Engineer: A phenylalanine near the C-terminus of the target, SsrA-binding protein from Pseudomonadota, lies against both a strand and a helix of this 94-residue minibinder.

The target is: MNITENRKAYHNYFIEDKYEAGISLQGWEVKAIKQNRVQLQESYIIIRNSEIFIVGMHISPLHTASKITDIDPKRNRKMLLKAKEINKLIGKVDQKGYSLVPLNLHFKNNLIKVEFALGKGKKSYDKRESLKNKEWNREKERLFKFSR

The starting binder is: SNEEAEVLVIDNGDEGIISINYQNLDDESDVVQENIEWELVDGKVQAEARIISESGKMGEIAKEIKAFVEEIKGKYDFEEFLALLLEKIRELFQ

This is the structural model for those sequences.
């Protein structure tokens, strides 16, 4: 069951491969996510010391959590993925222009899962570096929309 | 409207990418991206379409477009190829 979607990812990246991981959450975070108080926009995924983290994901506390003093809505959260799979991702993300991008949160077997992708930036190799790049030629790009 | 396709055409002269985002606004998980890498060989478009997730209603549409790309590749210059592709997408979204 889908919880939230990062639709901007599809506009900013050519998506190549999709992956799924668990996520290490505190009790108040689980309760807040179940009430859809989570945002994936502007989040990203990093690998450090053979561990994988989602960074910049915002979880808004519920009113019942107001008595908890150590709440951090944007803390880095460790993702749960086998070491063998993390090692494969390190090699792939080392390629120029590639990033690991969160696509959605969803429930699977009563657990919160993160679907994420290996993506290549449409304008450059890194989203932050592409914002500095001005060589994009609009006459070479065309956009069409269809709906029903 | 509840179902959409957004087509980004990148034309670098002799090669490029056509990237299609399909979405079903009634089902947030029914989101598909299809990337068609193309190049000119002897003035005709050679192309390969790759679909990321072939399931769902949008996945079925993406498969039809992939099959159509296979049907028309090698036969047309880029502007003819693109016109045929856009017409096919329009047909599927009417």
């Amino acid at each position: 069951m889908n919880i939230t979607e990062n639709r901007k990812a599809y506009h900013n990246y050519f998506i190549e491969d999709k992956y799924e991981a668990g996520i290490s959450l505190q009790g108040w975070e689980v309760k807040a996510i179940k009430q859809n108080r989570v945002q994936l926009q502007e989040s990203y995924i990093i690998i450090r010391n053979s561990e994988i983290f989602i960074v910049g994901m915002h979880i808004s506390p519920l009113h019942t959590a107001s008595k908890i003093t150590d709440i951090d809505p944007k803390r880095n959260r460790k993702m749960l993925l086998k070491a063998k799979e993390i090692n494969k991702l390190i090699g792939k993300v080392d390629q120029k222009g590639y990033s690991l991008v969160p696509l959605n949160l969803h429930f699977k077997n009563n657990l919160i899962k993160v679907e994420f992708a290996l993506g290549k930036g449409k304008k450059s190799y890194d989203k932050r570096e592409s914002l500095k790049n001005k060589e994009w030629n609009r006459e070479k790009e065309r956009l069409f929309k269809f709906s029903r | 409207s509840n179902e959409e396709a957004e087509v980004l055409v990148i034309d670098n002269g002799d090669e490029g990418i056509i990237s299609i985002n399909y979405q079903n606004l009634d089902d947030e998980s029914d989101v598909v991206q299809e990337n068609i890498e193309w190049e000119l060989v002897d003035g005709k478009v050679q192309a390969e379409a790759r679909i990321i997730s072939e399931s769902g209603k949008m996945g079925e549409i993406a498969k039809e477009i992939k099959a159509f790309v296979e049907e028309i590749k090698g036969k047309y210059d880029f502007e003819e190829f693109l016109a045929l592709l856009l017409e096919k997408i329009r047909e599927l979204f009417q």

Analyst: That is the target's Phe146, in a stretch that pairs backbone to backbone with the binder's first strand. Every structure and binding verdict here comes from computation, with no measurement behind it.

Engineer: Claim: the S19G, L92D mutant binds better than the start. Agree or disagree?

Analyst: Disagree; it is predicted to bind worse. In the binder, Ser19 on strand 2 rests against the target's Phe14, and the backbone of Leu92 on helix 2 hydrogen-bonds to the target's Arg148. The mutant cannot be placed reliably, and neither substitution can be blamed alone.

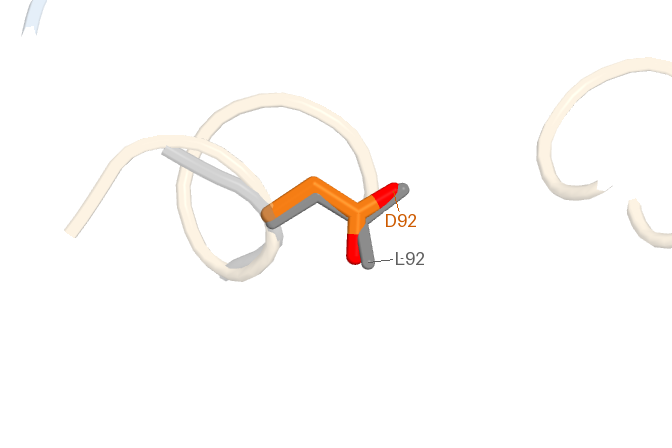
L92D on the earlier pose, old side chain gray and new orange, with no target residue (otherwise blue) near enough to draw. These views use one predicted model apiece and draw its polar contacts as dashes; the text goes by what most predictions agree on, which may be fewer bonds.

Engineer: Do D11E and Q33M push affinity up or down?

Analyst: Down, in the prediction. The binder's Asp11 forms a salt bridge with target Arg142, and its Gln33 hydrogen-bonds to the backbone of target Tyr10, Tyr13 and Ile15. Methionine cannot replace those bonds, a plausible cause, but the substitutions come together and no dependable pose emerges.

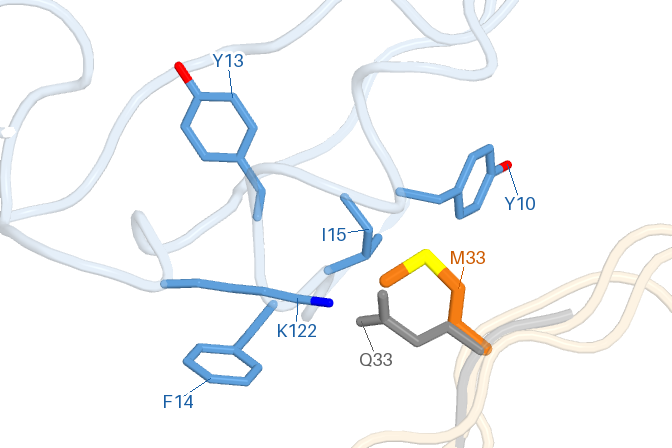
Q33M on the earlier pose, with target Tyr10, Tyr13, Phe14 and Ile15.

Engineer: Does V31P improve affinity?

Analyst: No, predicted affinity is steady. Proline in this binder loop touches target Tyr10 as valine does. Elsewhere, a new hydrogen bond to target Asn2 may be offset by a lost salt bridge to target Arg142.

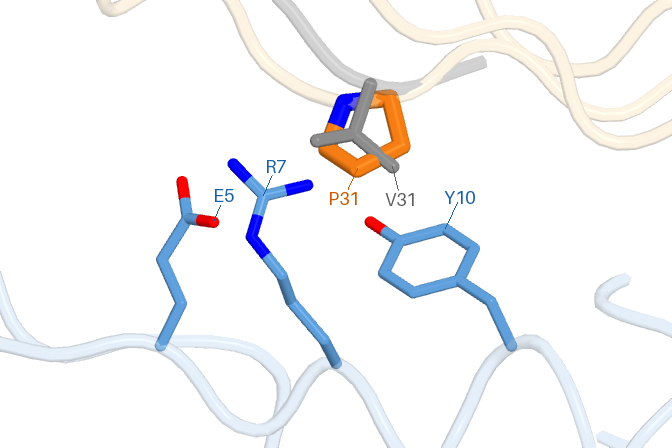
V31P with target Glu5, Arg7 and Tyr10.

Engineer: Is binding worse or better with N21V?

Analyst: Better, as modelled, and this becomes the current lead. Asn21 on binder strand 2 touches target Tyr10 and hydrogen-bonds to its backbone. Valine gives up that bond but lies against both Tyr10 and target His11, suggesting that these rings suit a small nonpolar neighbour.

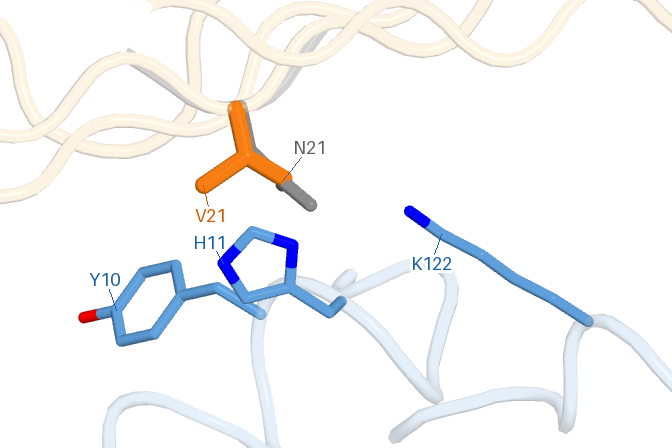
N21V with target Tyr10, His11 and Lys122.

Engineer: What verdict would you give A5L?

Analyst: Unfavourable; predicted binding goes down. Either residue on binder strand 1 pairs with and touches target Phe146, but with leucine the binder's Glu6 loses target His11 and Leu143. The extra bulk may unsettle the strand.

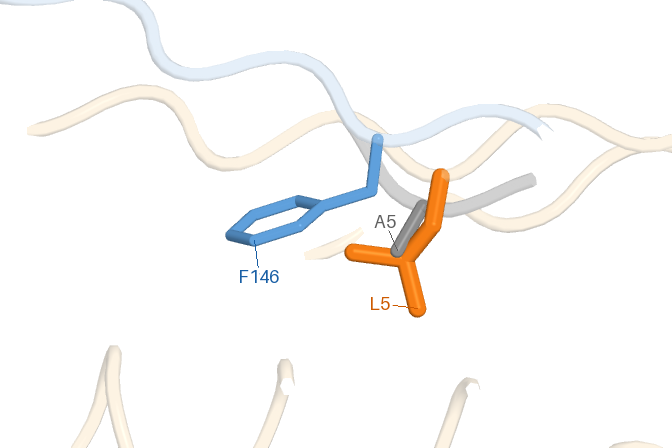
A5L with target Phe146, the old binder overlaid on the new pose.

Engineer: What would you anticipate from L8A with F93Y?

Analyst: A predicted decline. The binder's Leu8 lies against target Lys122 and Leu143, whereas alanine hardly reaches the target. Tyrosine at binder position 93 keeps phenylalanine's contacts, so the shortened side chain is the likelier cause, though it is not isolated.

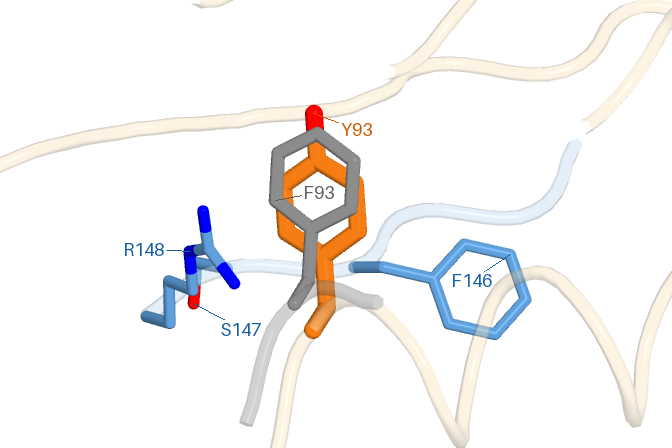
F93Y with target Phe146, Ser147 and Arg148.

Engineer: Claim: Q23R binds better than the current lead. Agree or disagree?

Analyst: Disagree; it is expected to bind worse. Gln23 on binder strand 2 hydrogen-bonds to target His11. Arginine trades that for a salt bridge to target Glu5, but presses against target Arg7, where repulsion may outweigh the gain.

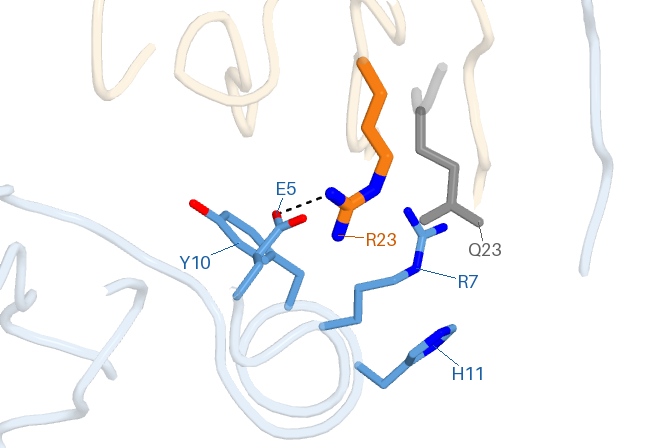
Q23R with target Glu5, Arg7, Tyr10 and His11.

Engineer: In your opinion, does L8E move affinity up or down?

Analyst: Far down, by prediction, with no trustworthy pose. Glutamate puts a charge where the binder's leucine meets target Leu143 and Lys122. Alongside the alanine mutant, this suggests that nonpolar contact matters here, even with a lysine nearby.

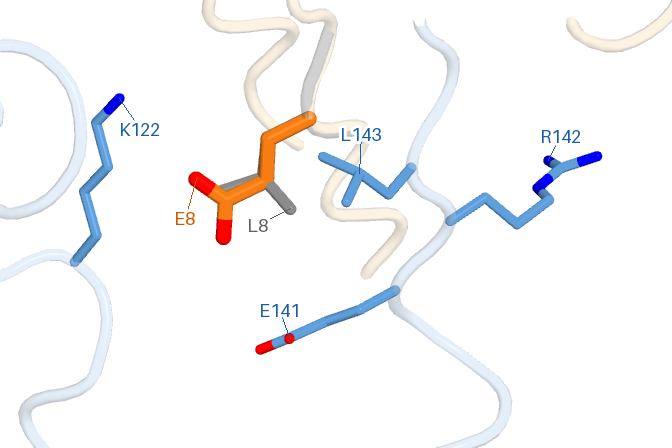
L8E on the earlier pose, with target Lys122, Glu141, Arg142 and Leu143.

Engineer: Can you tell me whether E3L with V31D improves affinity?

Analyst: No, computed affinity holds steady. The binder's Leu3 keeps the backbone pairing with target Arg148 but lacks glutamate's salt bridge, while its Asp31 gains one with target Arg7. The effects may cancel, or both may be small.

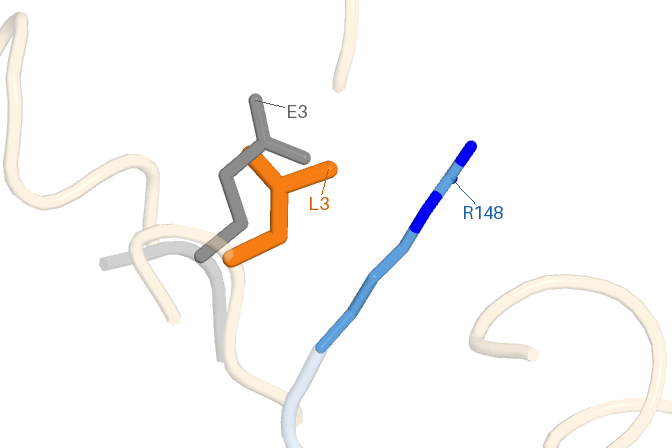
E3L with target Arg148.

Engineer: Is binding worse or better with V31Y?

Analyst: Worse, as modelled. The binder's Val31 touches target Glu5 and Tyr10; tyrosine touches target Tyr10 and His11. The binder's Glu6 loses its hold on that histidine, so the large ring may be crowding the patch.

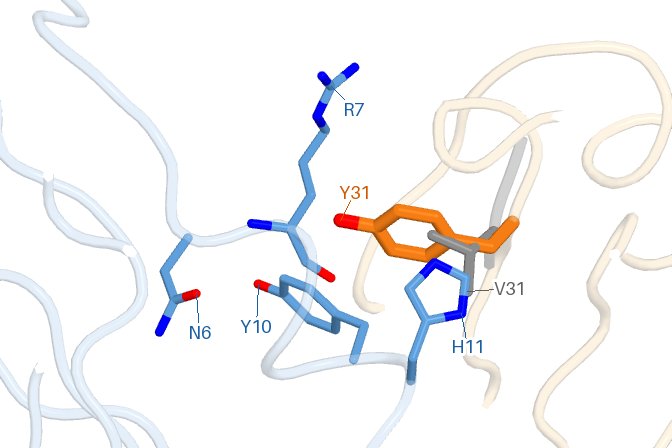
V31Y with target Asn6, Arg7, Tyr10 and His11, the old binder overlaid on the new pose.

Engineer: Your verdict on S19N?

Analyst: Unfavourable; predicted binding falls. In the current lead, Ser19 touches target Phe14 and hydrogen-bonds to target Lys122. Asparagine only grazes target Glu5, and the binder shifts position, perhaps because the larger side chain does not fit.

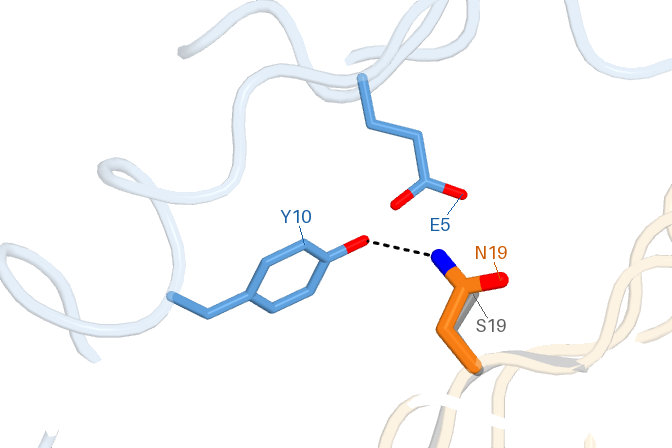
S19N with target Glu5 and Tyr10, the old binder overlaid on the new pose.

Engineer: What outcome would you expect from E3L with L92M?

Analyst: A predicted improvement, so both join N21V in the current lead. Both positions keep their backbone bonds to target Arg148, and the binder's Gln94 adds one, while the salt bridge from position 3 disappears. These contacts do not clearly explain the gain, and neither substitution earns sole credit.

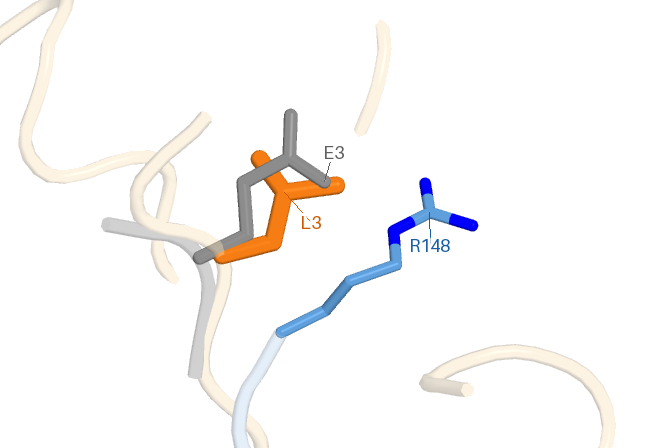
E3L beside target Arg148.

Engineer: Claim: F93L makes a better binder than the current lead. Agree or disagree?

Analyst: Disagree; it is predicted to be about equal. Leucine on binder helix 2 meets target Phe146 as phenylalanine does, so an aromatic ring seems unnecessary.

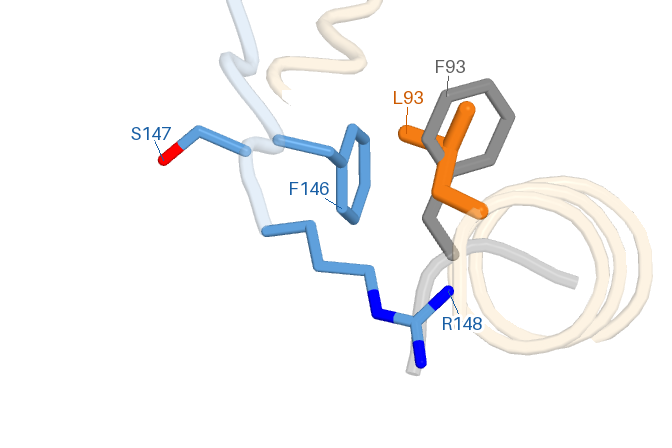
F93L with target Phe146, Ser147 and Arg148.

Engineer: Does pairing S1D with F93L push affinity up or down?

Analyst: Neither direction, the prediction suggests. The binder's Leu93 again meets target Phe146. At the binder's N-terminus, aspartate, like serine, only brushes target Arg148 and forms no salt bridge.

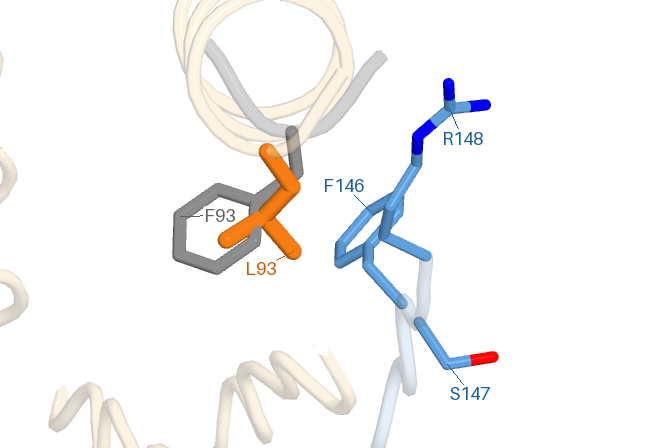
F93L in the double mutant, with target Phe146, Ser147 and Arg148.

Engineer: Do V31P and I52T together improve affinity?

Analyst: Yes, predicted affinity improves, and both loop substitutions enter the current lead. The binder's Thr52 keeps contact with target Ile15 and adds a backbone hydrogen bond to target Lys18. Its Pro31 stays on target Tyr10 and exchanges target Glu5 for Arg7. V31P alone is neutral in the starting binder, which hints at threonine or the combination, but the background differs.

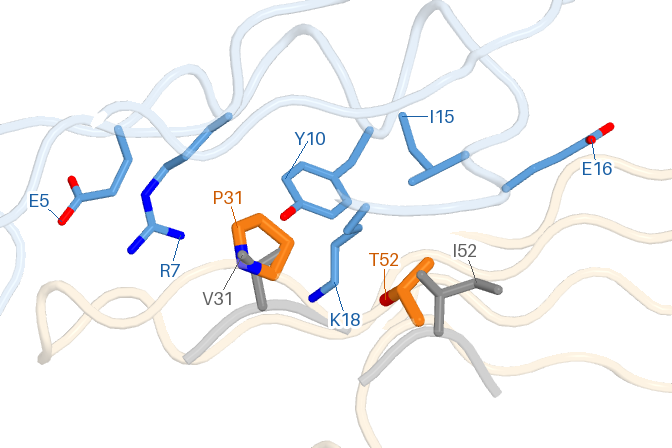
I52T and V31P with target Arg7, Tyr10, Ile15 and Lys18.

Engineer: Is binding worse or better with E28K?

Analyst: Better, as computed, and the current lead takes it on. Glu28 in the binder's loop sits near target Glu5, another negative charge. Lysine removes that pairing, hydrogen-bonds to the backbone of target Ile3, and uses its own backbone to bond with target Asn2. Reduced repulsion and the new bonds probably both help.

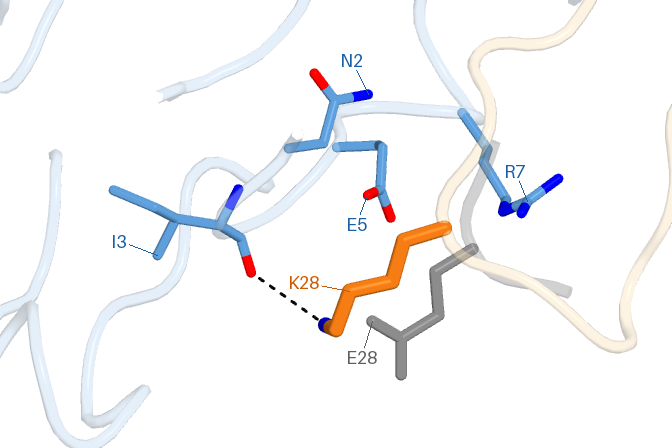
E28K with target Asn2, Ile3, Glu5 and Arg7.

Engineer: What verdict does M92F get?

Analyst: Neutral; predicted binding is flat, so methionine stays. The binder's Met92 scarcely contacts target Arg148, and phenylalanine bonds to it only through the backbone, apparently leaving the ring with little to contribute.

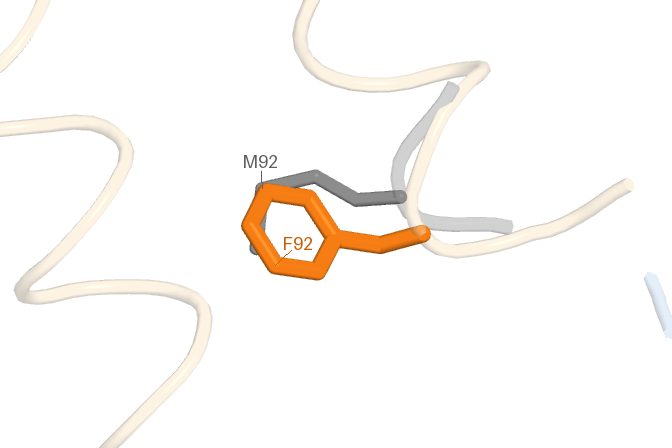
M92F, with no target residue near enough to draw.

Engineer: Which design is best overall?

Analyst: The one carrying E3L, N21V, E28K, V31P, I52T and L92M, which has a confidently modelled interface and is predicted to bind far better than the start.

Its sequence is: SNLEAEVLVIDNGDEGIISIVYQNLDDKSDPVQENIEWELVDGKVQAEARITSESGKMGEIAKEIKAFVEEIKGKYDFEEFLALLLEKIREMFQ

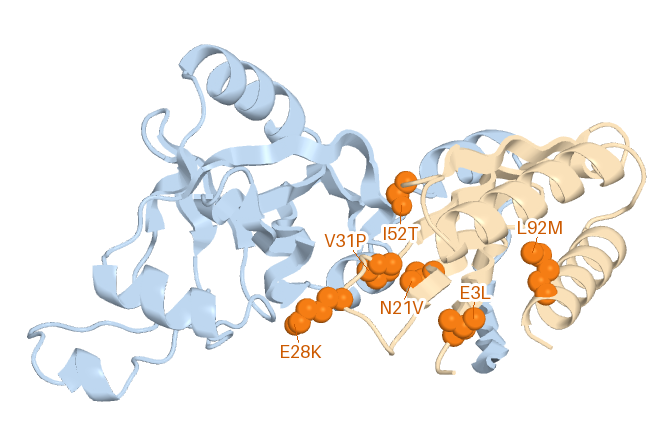
The final complex, target pale blue and binder pale orange, with side chains that differ from the start as orange spheres.

Engineer: What does this target want from a binder?

Analyst: The predictions favor a first strand whose backbone, at positions 3, 5, 7, 9 and 11, pairs with the target from Arg148 back to Lys140. That strand does best with a small Ala5 and a nonpolar Leu8. The binder's Leu86, Ile89 and Phe93 cover target Phe146, with leucine also serving at 93, while its Asp11 and Glu79 balance the charge of target Arg142.

Toward the target's N-terminus, they favor compact binder residues: Ser19 against target Phe14, and Val21 and Pro31 around target Tyr10. The binder's Gln23, Lys28, Gln33 and Thr52 supply hydrogen bonds.

They disfavor extra bulk at binder positions 5, 19 and 31, glutamate at 8 or 28, and arginine at 23, where a new salt bridge comes with a like-charged neighbour.